# Mutations in a minibinder for a CREG-like beta-barrel protein

The target is a CREG-like beta-barrel domain-containing protein from Bdellovibrionota.

Target sequence: MTTNEQWNTALELLENCREGILSTHSLDVPGYPFGSLTPYALDQNNRPVILISAIAQHTKNLITNPKVCLTVAETADTQNKQALARLSFMADAELVSKDQDTFDRYFARFPESRAYFGTHDFAFYRLNPVRLRFIGGFGKIFWIEKEALK

Starting binder sequence: GLSESAIELAENVKKGDYKEVLDILADASDEKDEIDEEVFEKVRKAYGLSEETINTFRELVSFFKEV

Co-folded model of the target and the binder:
């Protein structure tokens, strides 16, 4: 597979999923990962964007150490495991403060989030790619370098 | 997702209604790293809130600790 085909394969999975497991560095259990279920939308450059509360554990972790991994996966087929795809999106989290297009994309995908966004210390974070690991069925296993994301 | 009552409460907070209540309940539950039921009860009494209203705040603060 070419670099473009590899990225397009991973992007299809990212577009078809609506949430993943966000891995952060635990403040409460130093040296251990913390996993949390996190909805996301894609910005205009196909980077994941999350809306997270200042009082959530993953937010405290992420602010202290912005090195994270968002893991997304297909639902398993119980009879035929031909295409169980998953992607590990290793990234540096970045606060998004002035990007109305990104906010509108998130709100379009999660309209309910408009209601709570202004109620407490919520903030948008972009996940800037460092390196991606794709694992699909039938030997589709490859690394995707951040340069491939355009 | 959030119940209709929690969405309505969130919209009212954005208008300034109950903002102080939400901040107190959220900050206390943040410090305790769980829902601080003692503070919830004190606030319910101090602000004269119904059981329904304080339960809606509980739903909202629980949600904030998840996301």
């Amino acid at each position: 597979m070419t670099t473009n085909e590899q990225w397009n394969t991973a992007l299809e999975l990212l577009e078809n999923c609506r949430e993943g497991i966000l891995s952060t560095h635990s403040l409460d259990v130093p040296g251990y990962p913390f996993g949390s279920l996190t909805p996301y939308a894609l910005d205009q450059n196909n980077r994941p964007v999350i809306l997270i509360s200042a009082i959530a554990q993953h937010t405290k972790n992420l602010i202290t150490n912005p090195k994270v991994c968002l893991t997304v996966a297909e639902t398993a087929d119980t009879q035929n495991k031909q295409a169980l795809a998953r992607l590990s999106f290793m990234a540096d989290a970045e606060l998004v403060s002035k990007d109305q297009d990104t906010f509108d994309r998130y709100f379009a995908r999660f309209p309910e989030s408009r209601a709570y966004f202004g109620t407490h210390d919520f903030a948008f974070y972009r996940l800037n790619p460092v390196r991606l690991r794709f694992i699909g069925g039938f030997g589709k296993i490859f690394w995707i370098e951040k340069e491939a994301l355009k | 997702g959030l119940s209709e009552s929690a969405i309505e409460l969130a919209e009212n907070v954005k208008k300034g209604d109950y903002k102080e209540v939400l901040d107190i309940l959220a900050d206390a539950s943040d410090e305790k790293d769980e829902i601080d039921e003692e503070v919830f009860e004190k606030v319910r009494k101090a602000y004269g809130l119904s059981e329904e209203t304080i339960n809606t705040f509980r739903e909202l603060v629980s949600f904030f600790k998840e996301v």

Every structure and every change in binding described here comes from prediction, not from measurement.

1. With the starting binder as the template, Lys19→Leu in helix 2 makes predicted affinity fall sharply. Lys19 has no persistent contact with the target, and the variant cannot be placed on the target reliably, so the contacts do not explain the loss. The mutation is discarded.

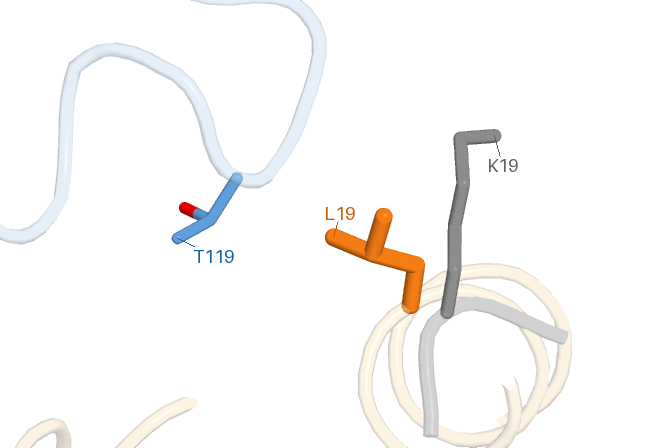
Lys19→Leu is shown near target Thr119, with the variant overlaid on the template's pose, the old side chain in gray, the new one in orange and the target residue in blue. Only one of the repeated predictions is pictured each time, with dashes for its possible hydrogen bonds; the text counts only contacts that most of the models share.

2. Ala10→Gln, in helix 1 of the binder, is predicted to destabilize the complex. The alanine rests against Ala115 in a target helix, whereas the glutamine variant has no well-defined binding position. A longer, polar side chain may not fit where a methyl group did, and Ala10 stays.

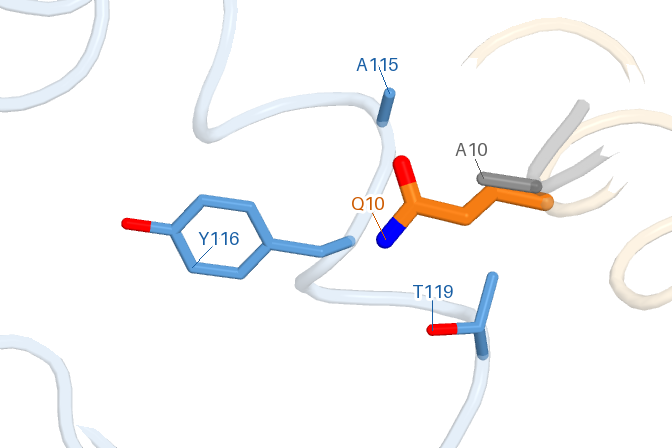
Ala10→Gln is shown with target Ala115, Tyr116 and Thr119.

3. Asp23→Ser in helix 2 leaves computed binding about the same. The aspartate only grazes target Thr119 and His120, and the shorter serine has no lasting partner on the target. These marginal contacts appear to contribute little, and the template is unchanged.

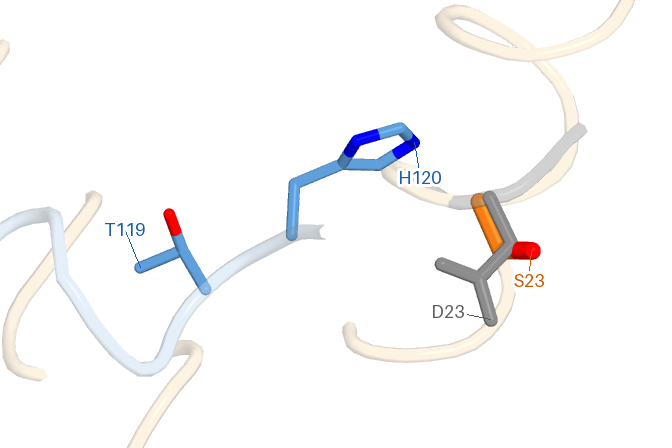
Asp23→Ser is shown beside target Thr119 and His120.

4. The predicted effect of Ile7→Val in helix 1 is neutral. Ile7 lies against target Glu112, while valine, one carbon smaller, only brushes Glu112 and Ala115. Binder Val67 also loses its contact with target Phe122. This modest trimming seems to be tolerated, but the template keeps Ile7.

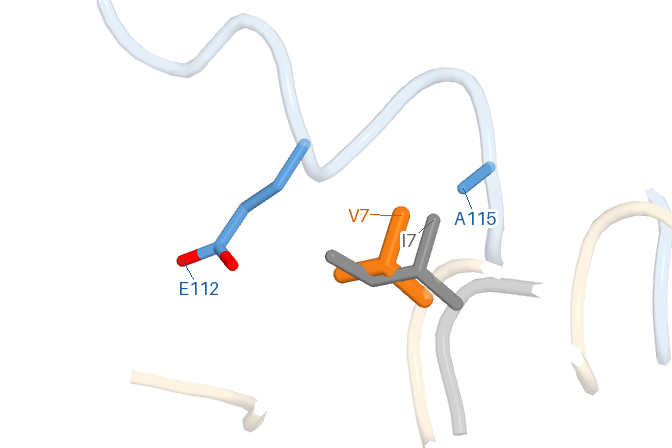
Ile7→Val is shown with target Glu112 and Ala115.

5. With Lys65→Leu in helix 4, predicted affinity rises substantially. Both side chains sit against Ile55 in a target loop, and binder Phe63 gains a contact with target Phe122. Leucine probably suits the nonpolar Ile55 better because it offers a hydrocarbon surface without a charged group that needs to stay hydrated. This variant becomes the template.

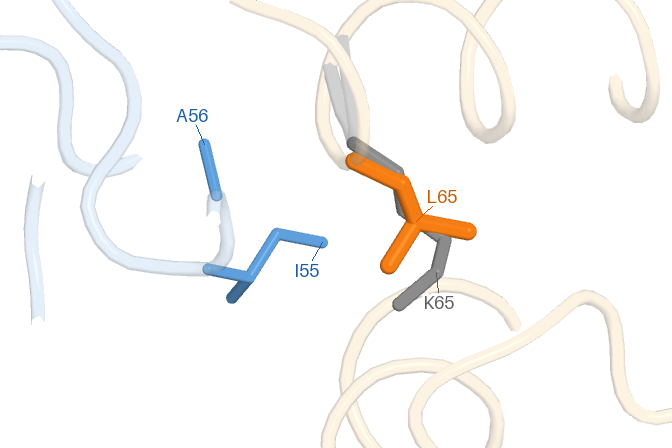
Lys65→Leu is shown beside target Ile55 and Ala56.

6. Computed binding goes down with Leu65→Arg. Arginine still meets target Ile55, but binder Phe63 parts from target Phe122, and binder Asp33 loses both its hydrogen bond to target Gln57 and its proximity to target Asp28. New contacts from binder Ala10 and Phe64 to target Tyr116, and a hydrogen bond from binder Asp27 to target His120, do not compensate. Lysine and arginine both fare worse than leucine, which suggests that long, cationic side chains suit this site poorly. Leu65 is retained.

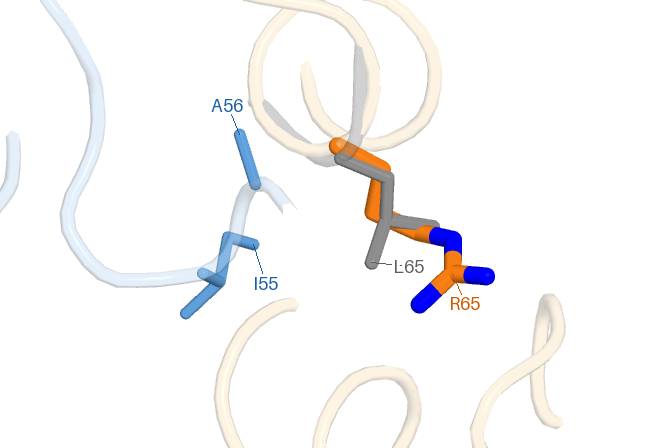
Leu65→Arg is shown beside target Ile55 and Ala56.

7. Predicted affinity holds steady with Phe64→Met in helix 4. Phe64 lies against target Ile55, His120 and Phe122, and its backbone hydrogen-bonds to target Ser53. Methionine preserves all of this except the His120 contact. Elsewhere, binder Ala10 reaches target Tyr116, and binder Leu22 loosens from target Thr119. A flexible, nonpolar chain can apparently stand in for the ring, but it brings no gain and Phe64 stays.

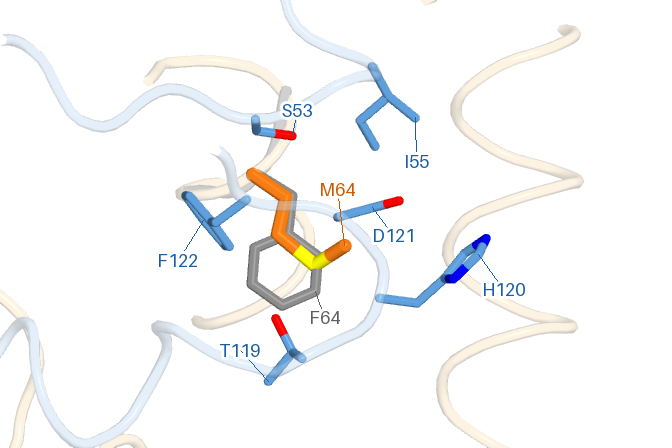
Phe64→Met is shown among target Ser53, Ile55, Thr119, His120, Asp121 and Phe122.

8. Asp23→Ser, now made in the Leu65 template, has no appreciable predicted effect. The aspartate's faint contact with target His120 disappears, and serine forms nothing lasting in its place. Position 23 again appears peripheral, and the mutation is not carried forward.

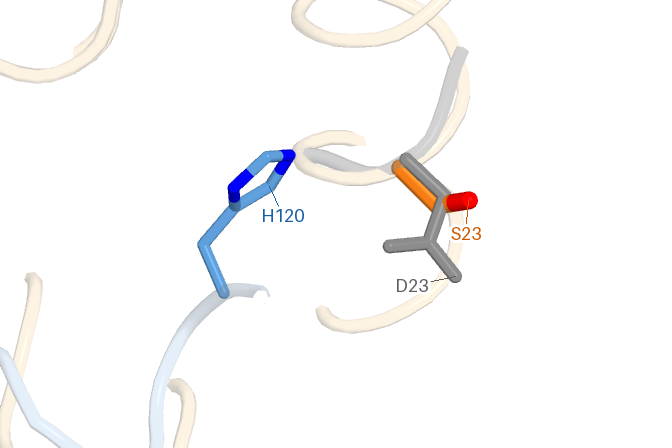
Asp23→Ser is shown with target His120.

9. After Asp33→Gly, in a binder loop, computed binding is essentially unchanged. Asp33 hydrogen-bonds to target Gln57 but also lies near the negative charge of target Asp28. Glycine has neither interaction, and binder Phe63 loses its contact with target Phe122. Relief of the repulsion may roughly offset the lost contacts. The template keeps Asp33.

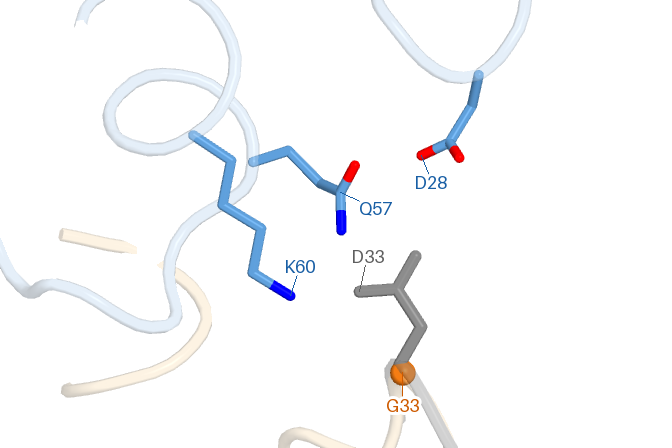
Asp33→Gly is shown with target Asp28, Gln57 and Lys60.

10. The predicted effect of Phe64→Ile is negative. Isoleucine retains the backbone hydrogen bond to target Ser53 and the contacts with target Ile55, His120 and Phe122, so no lost partner accounts for the result. Its branched shape may fit this surface less well than a flat ring or a pliable methionine. The mutation is dropped.

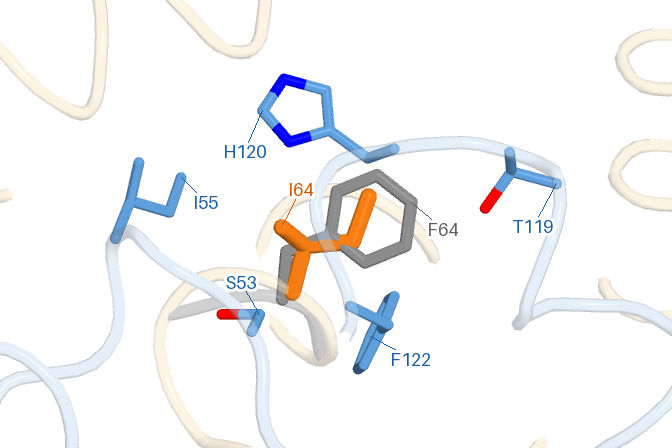
Phe64→Ile is shown among target Ser53, Ile55, Thr119, His120 and Phe122.

11. Ala26→Val in helix 2 is predicted to stabilize the complex. Alanine touches target His120, whereas valine leans against target Ile55, which binder Asp30, Phe64 and Leu65 also contact. The added methyl groups plausibly shield more of this hydrophobic side chain from water. The variant, carrying Val26 and Leu65, becomes the template.

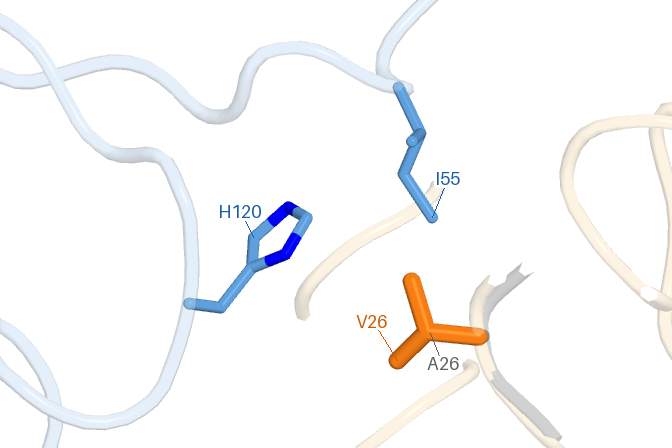
Ala26→Val is shown with target Ile55 and His120.

12. Predicted affinity falls with Leu22→Phe in helix 2. Leucine skims target Thr119, and the larger ring makes only glancing contact with Thr119 and Asp121. Binder Lys14 no longer rests on target Ala115 and Thr119, and it loses its hydrogen bond to the Ala115 backbone. Binder Ala10 and Phe64 gain contacts with target Ala115 and Tyr116, respectively. The extra bulk may unsettle the seating of helix 1, and Leu22 is kept.

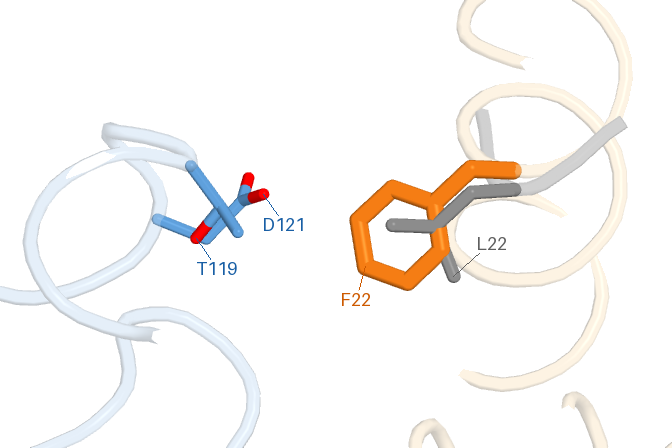
Leu22→Phe is shown beside target Thr119 and Asp121.

13. With Phe64→Leu, computed binding goes down. Leucine keeps the same target partners, Ser53, Ile55, His120 and Phe122, and binder Val26 adds a contact with His120. As with isoleucine, the contacts leave the loss unexplained, and side-chain shape may matter as well as hydrophobicity. The template is unchanged.

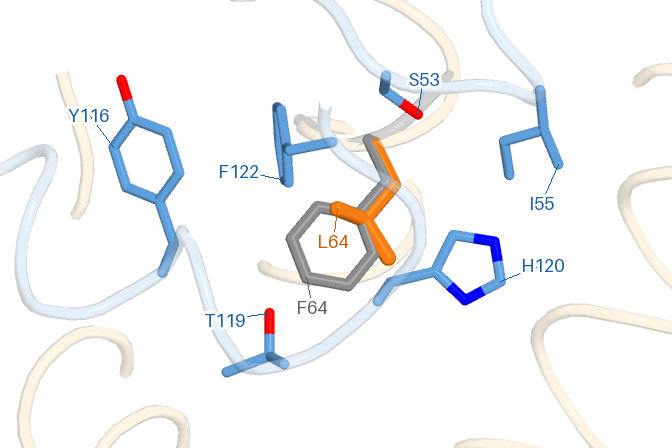
Phe64→Leu is shown among target Ser53, Ile55, Tyr116, Thr119, His120 and Phe122.

14. Ile7→Ala has a negative predicted effect. In this template Ile7 lightly contacts target Glu112 and Ala115, and alanine keeps only a faint contact with Ala115. Since valine is tolerated in the starting binder, the position seems to need some minimum of nonpolar bulk, whether to reach the target or to support helix 1. Ile7 remains.

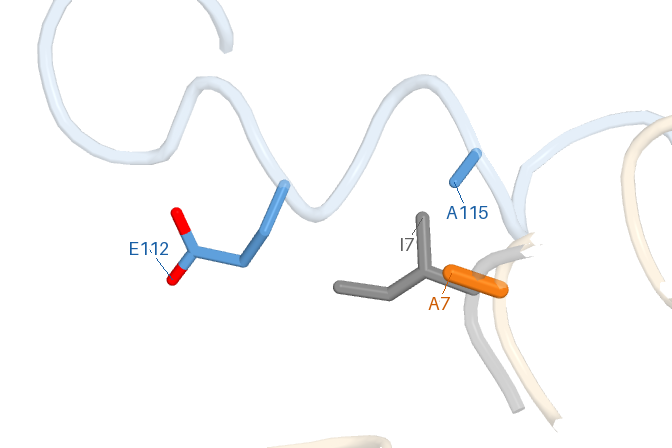
Ile7→Ala is shown with target Glu112 and Ala115.

15. Asp30→Met in helix 2 is predicted to destabilize the complex. The aspartate sits against target Ile55 and forms a salt bridge with target Lys60. Methionine keeps the Ile55 contact but has no charge to pair with the lysine, which probably contributes to the loss. The mutation is discarded.

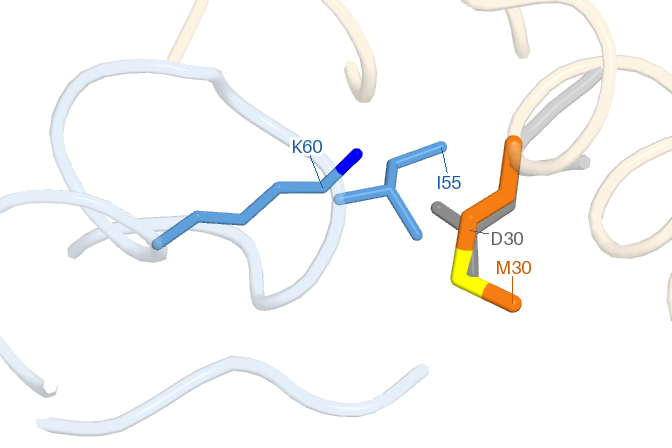
Asp30→Met is shown with target Ile55 and Lys60.

16. Gly1→Ser, at the binder's N terminus, makes little difference to predicted affinity. Either residue only grazes target Glu112, although in the variant the backbone of binder Leu2 hydrogen-bonds to that glutamate. A hydrogen bond at a presumably mobile, hydrated chain end may be worth little. The template keeps Gly1.

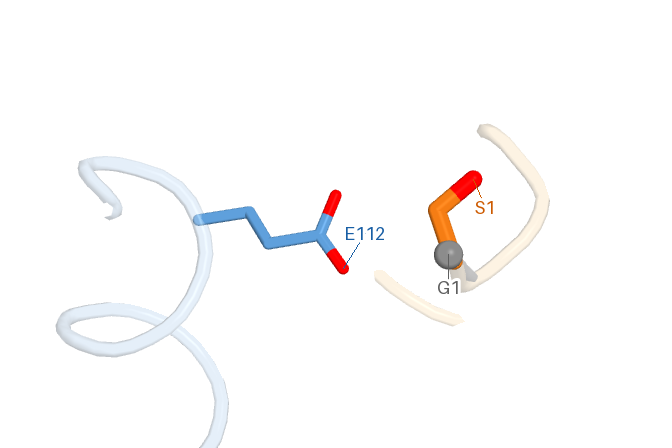
Gly1→Ser is shown beside target Glu112.

17. Computed binding goes down after Asp30→Glu. Both the contact with target Ile55 and the salt bridge with target Lys60 survive, so charge alone is not enough. Glutamate and methionine are both longer and more flexible than aspartate, which suggests that the site favors a short side chain. Asp30 is retained.

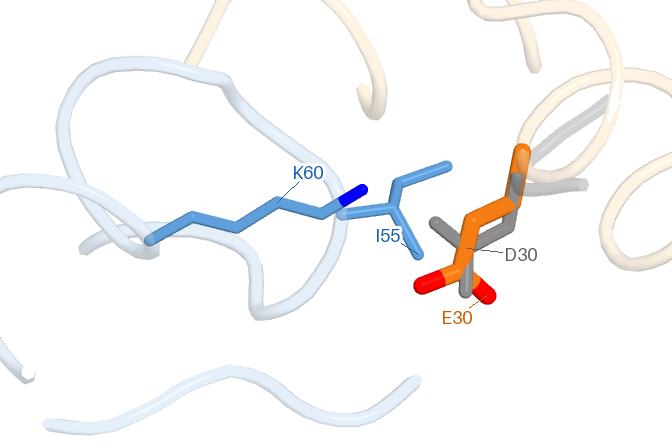
Asp30→Glu is shown with target Ile55 and Lys60.

18. For Leu22→Ser, the predicted effect is negative. Serine trades leucine's light contact with target Thr119 for a hydrogen bond to target His120. Binder Val26 also reaches His120, and binder Lys14 gains a hydrogen bond to the backbone of target Phe117, but binder Val13 and Lys14 both come away from Thr119. Phenylalanine at position 22 also disturbs Lys14, so leucine may help to position helix 1 against the target. Leu22 stays.

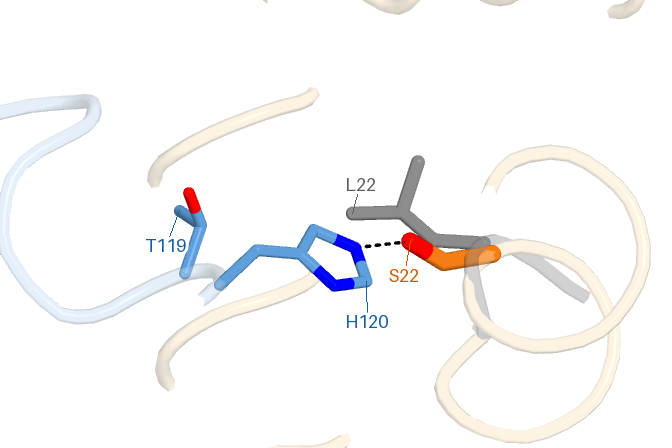
Leu22→Ser is shown beside target Thr119 and His120.

19. When Phe64→Ile is made in the template carrying Val26 and Leu65, predicted affinity falls steeply. Position 64 again keeps its target partners. However, binder Val26 shifts from target Ile55 to His120, and binder Lys14 loses its hydrogen bond to the backbone of target Ala115. Disruption of the Val26 contact may be why the penalty is larger than with Ala26 present. The mutation is dropped.

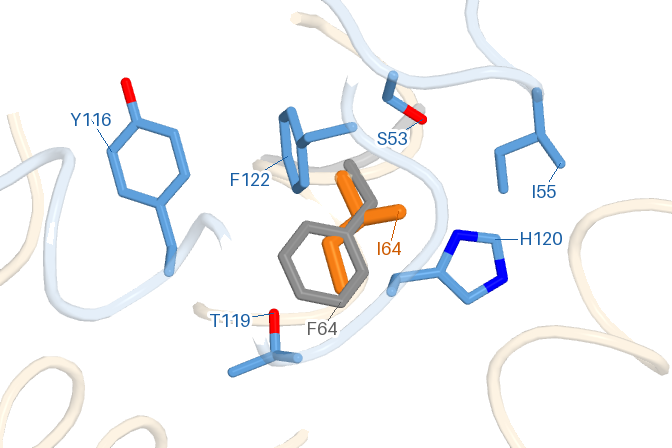
Phe64→Ile is shown among target Ser53, Ile55, Tyr116, Thr119, His120 and Phe122.

The best design overall carries Ala26→Val and Lys65→Leu. Its predicted binding is much better than that of the starting binder, and its interface is modelled with confidence.

Final binder sequence: GLSESAIELAENVKKGDYKEVLDILVDASDEKDEIDEEVFEKVRKAYGLSEETINTFRELVSFFLEV

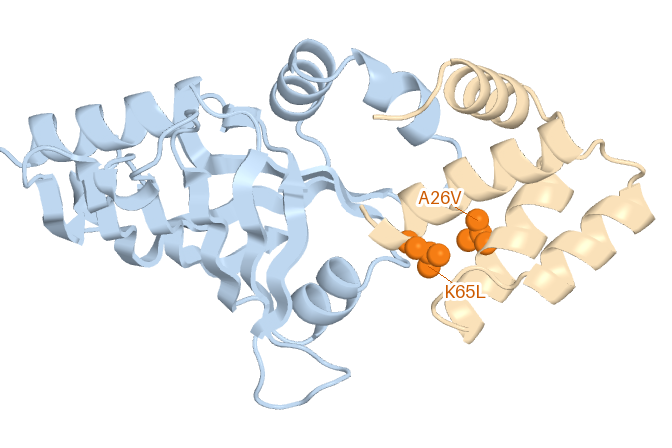
The whole final complex is shown with the target in pale blue, the binder in pale orange and the side chains from Ala26→Val and Lys65→Leu as orange spheres.

The predictions favor a binder that surrounds target Ile55 with well-fitted nonpolar side chains: valine over alanine at position 26, and leucine over lysine or arginine at 65. At position 64, which spans target Ile55, His120 and Phe122, they favor phenylalanine, accept methionine and penalize the branched leucine and isoleucine. Position 30 does best with aspartate paired to target Lys60, and neither a longer acid nor methionine replaces it. The backbones of binder Phe64 and Val67 add modelled hydrogen bonds to target Ser53.

Along target residues 112 to 119, the modelled interface includes binder Ala10, Glu11, Val13 and Lys14, with Leu2 and Phe63 against target Tyr116. Here the predictions favor a small residue at 10, isoleucine or valine at 7, and leucine at 22 over a bulkier ring or a small polar group. The mutations tried at 1, 23 and 33 make little difference. The predictions also argue against leucine at 19, even though Lys19 shows no lasting contact, and against treating an extra hydrogen bond as a gain in itself.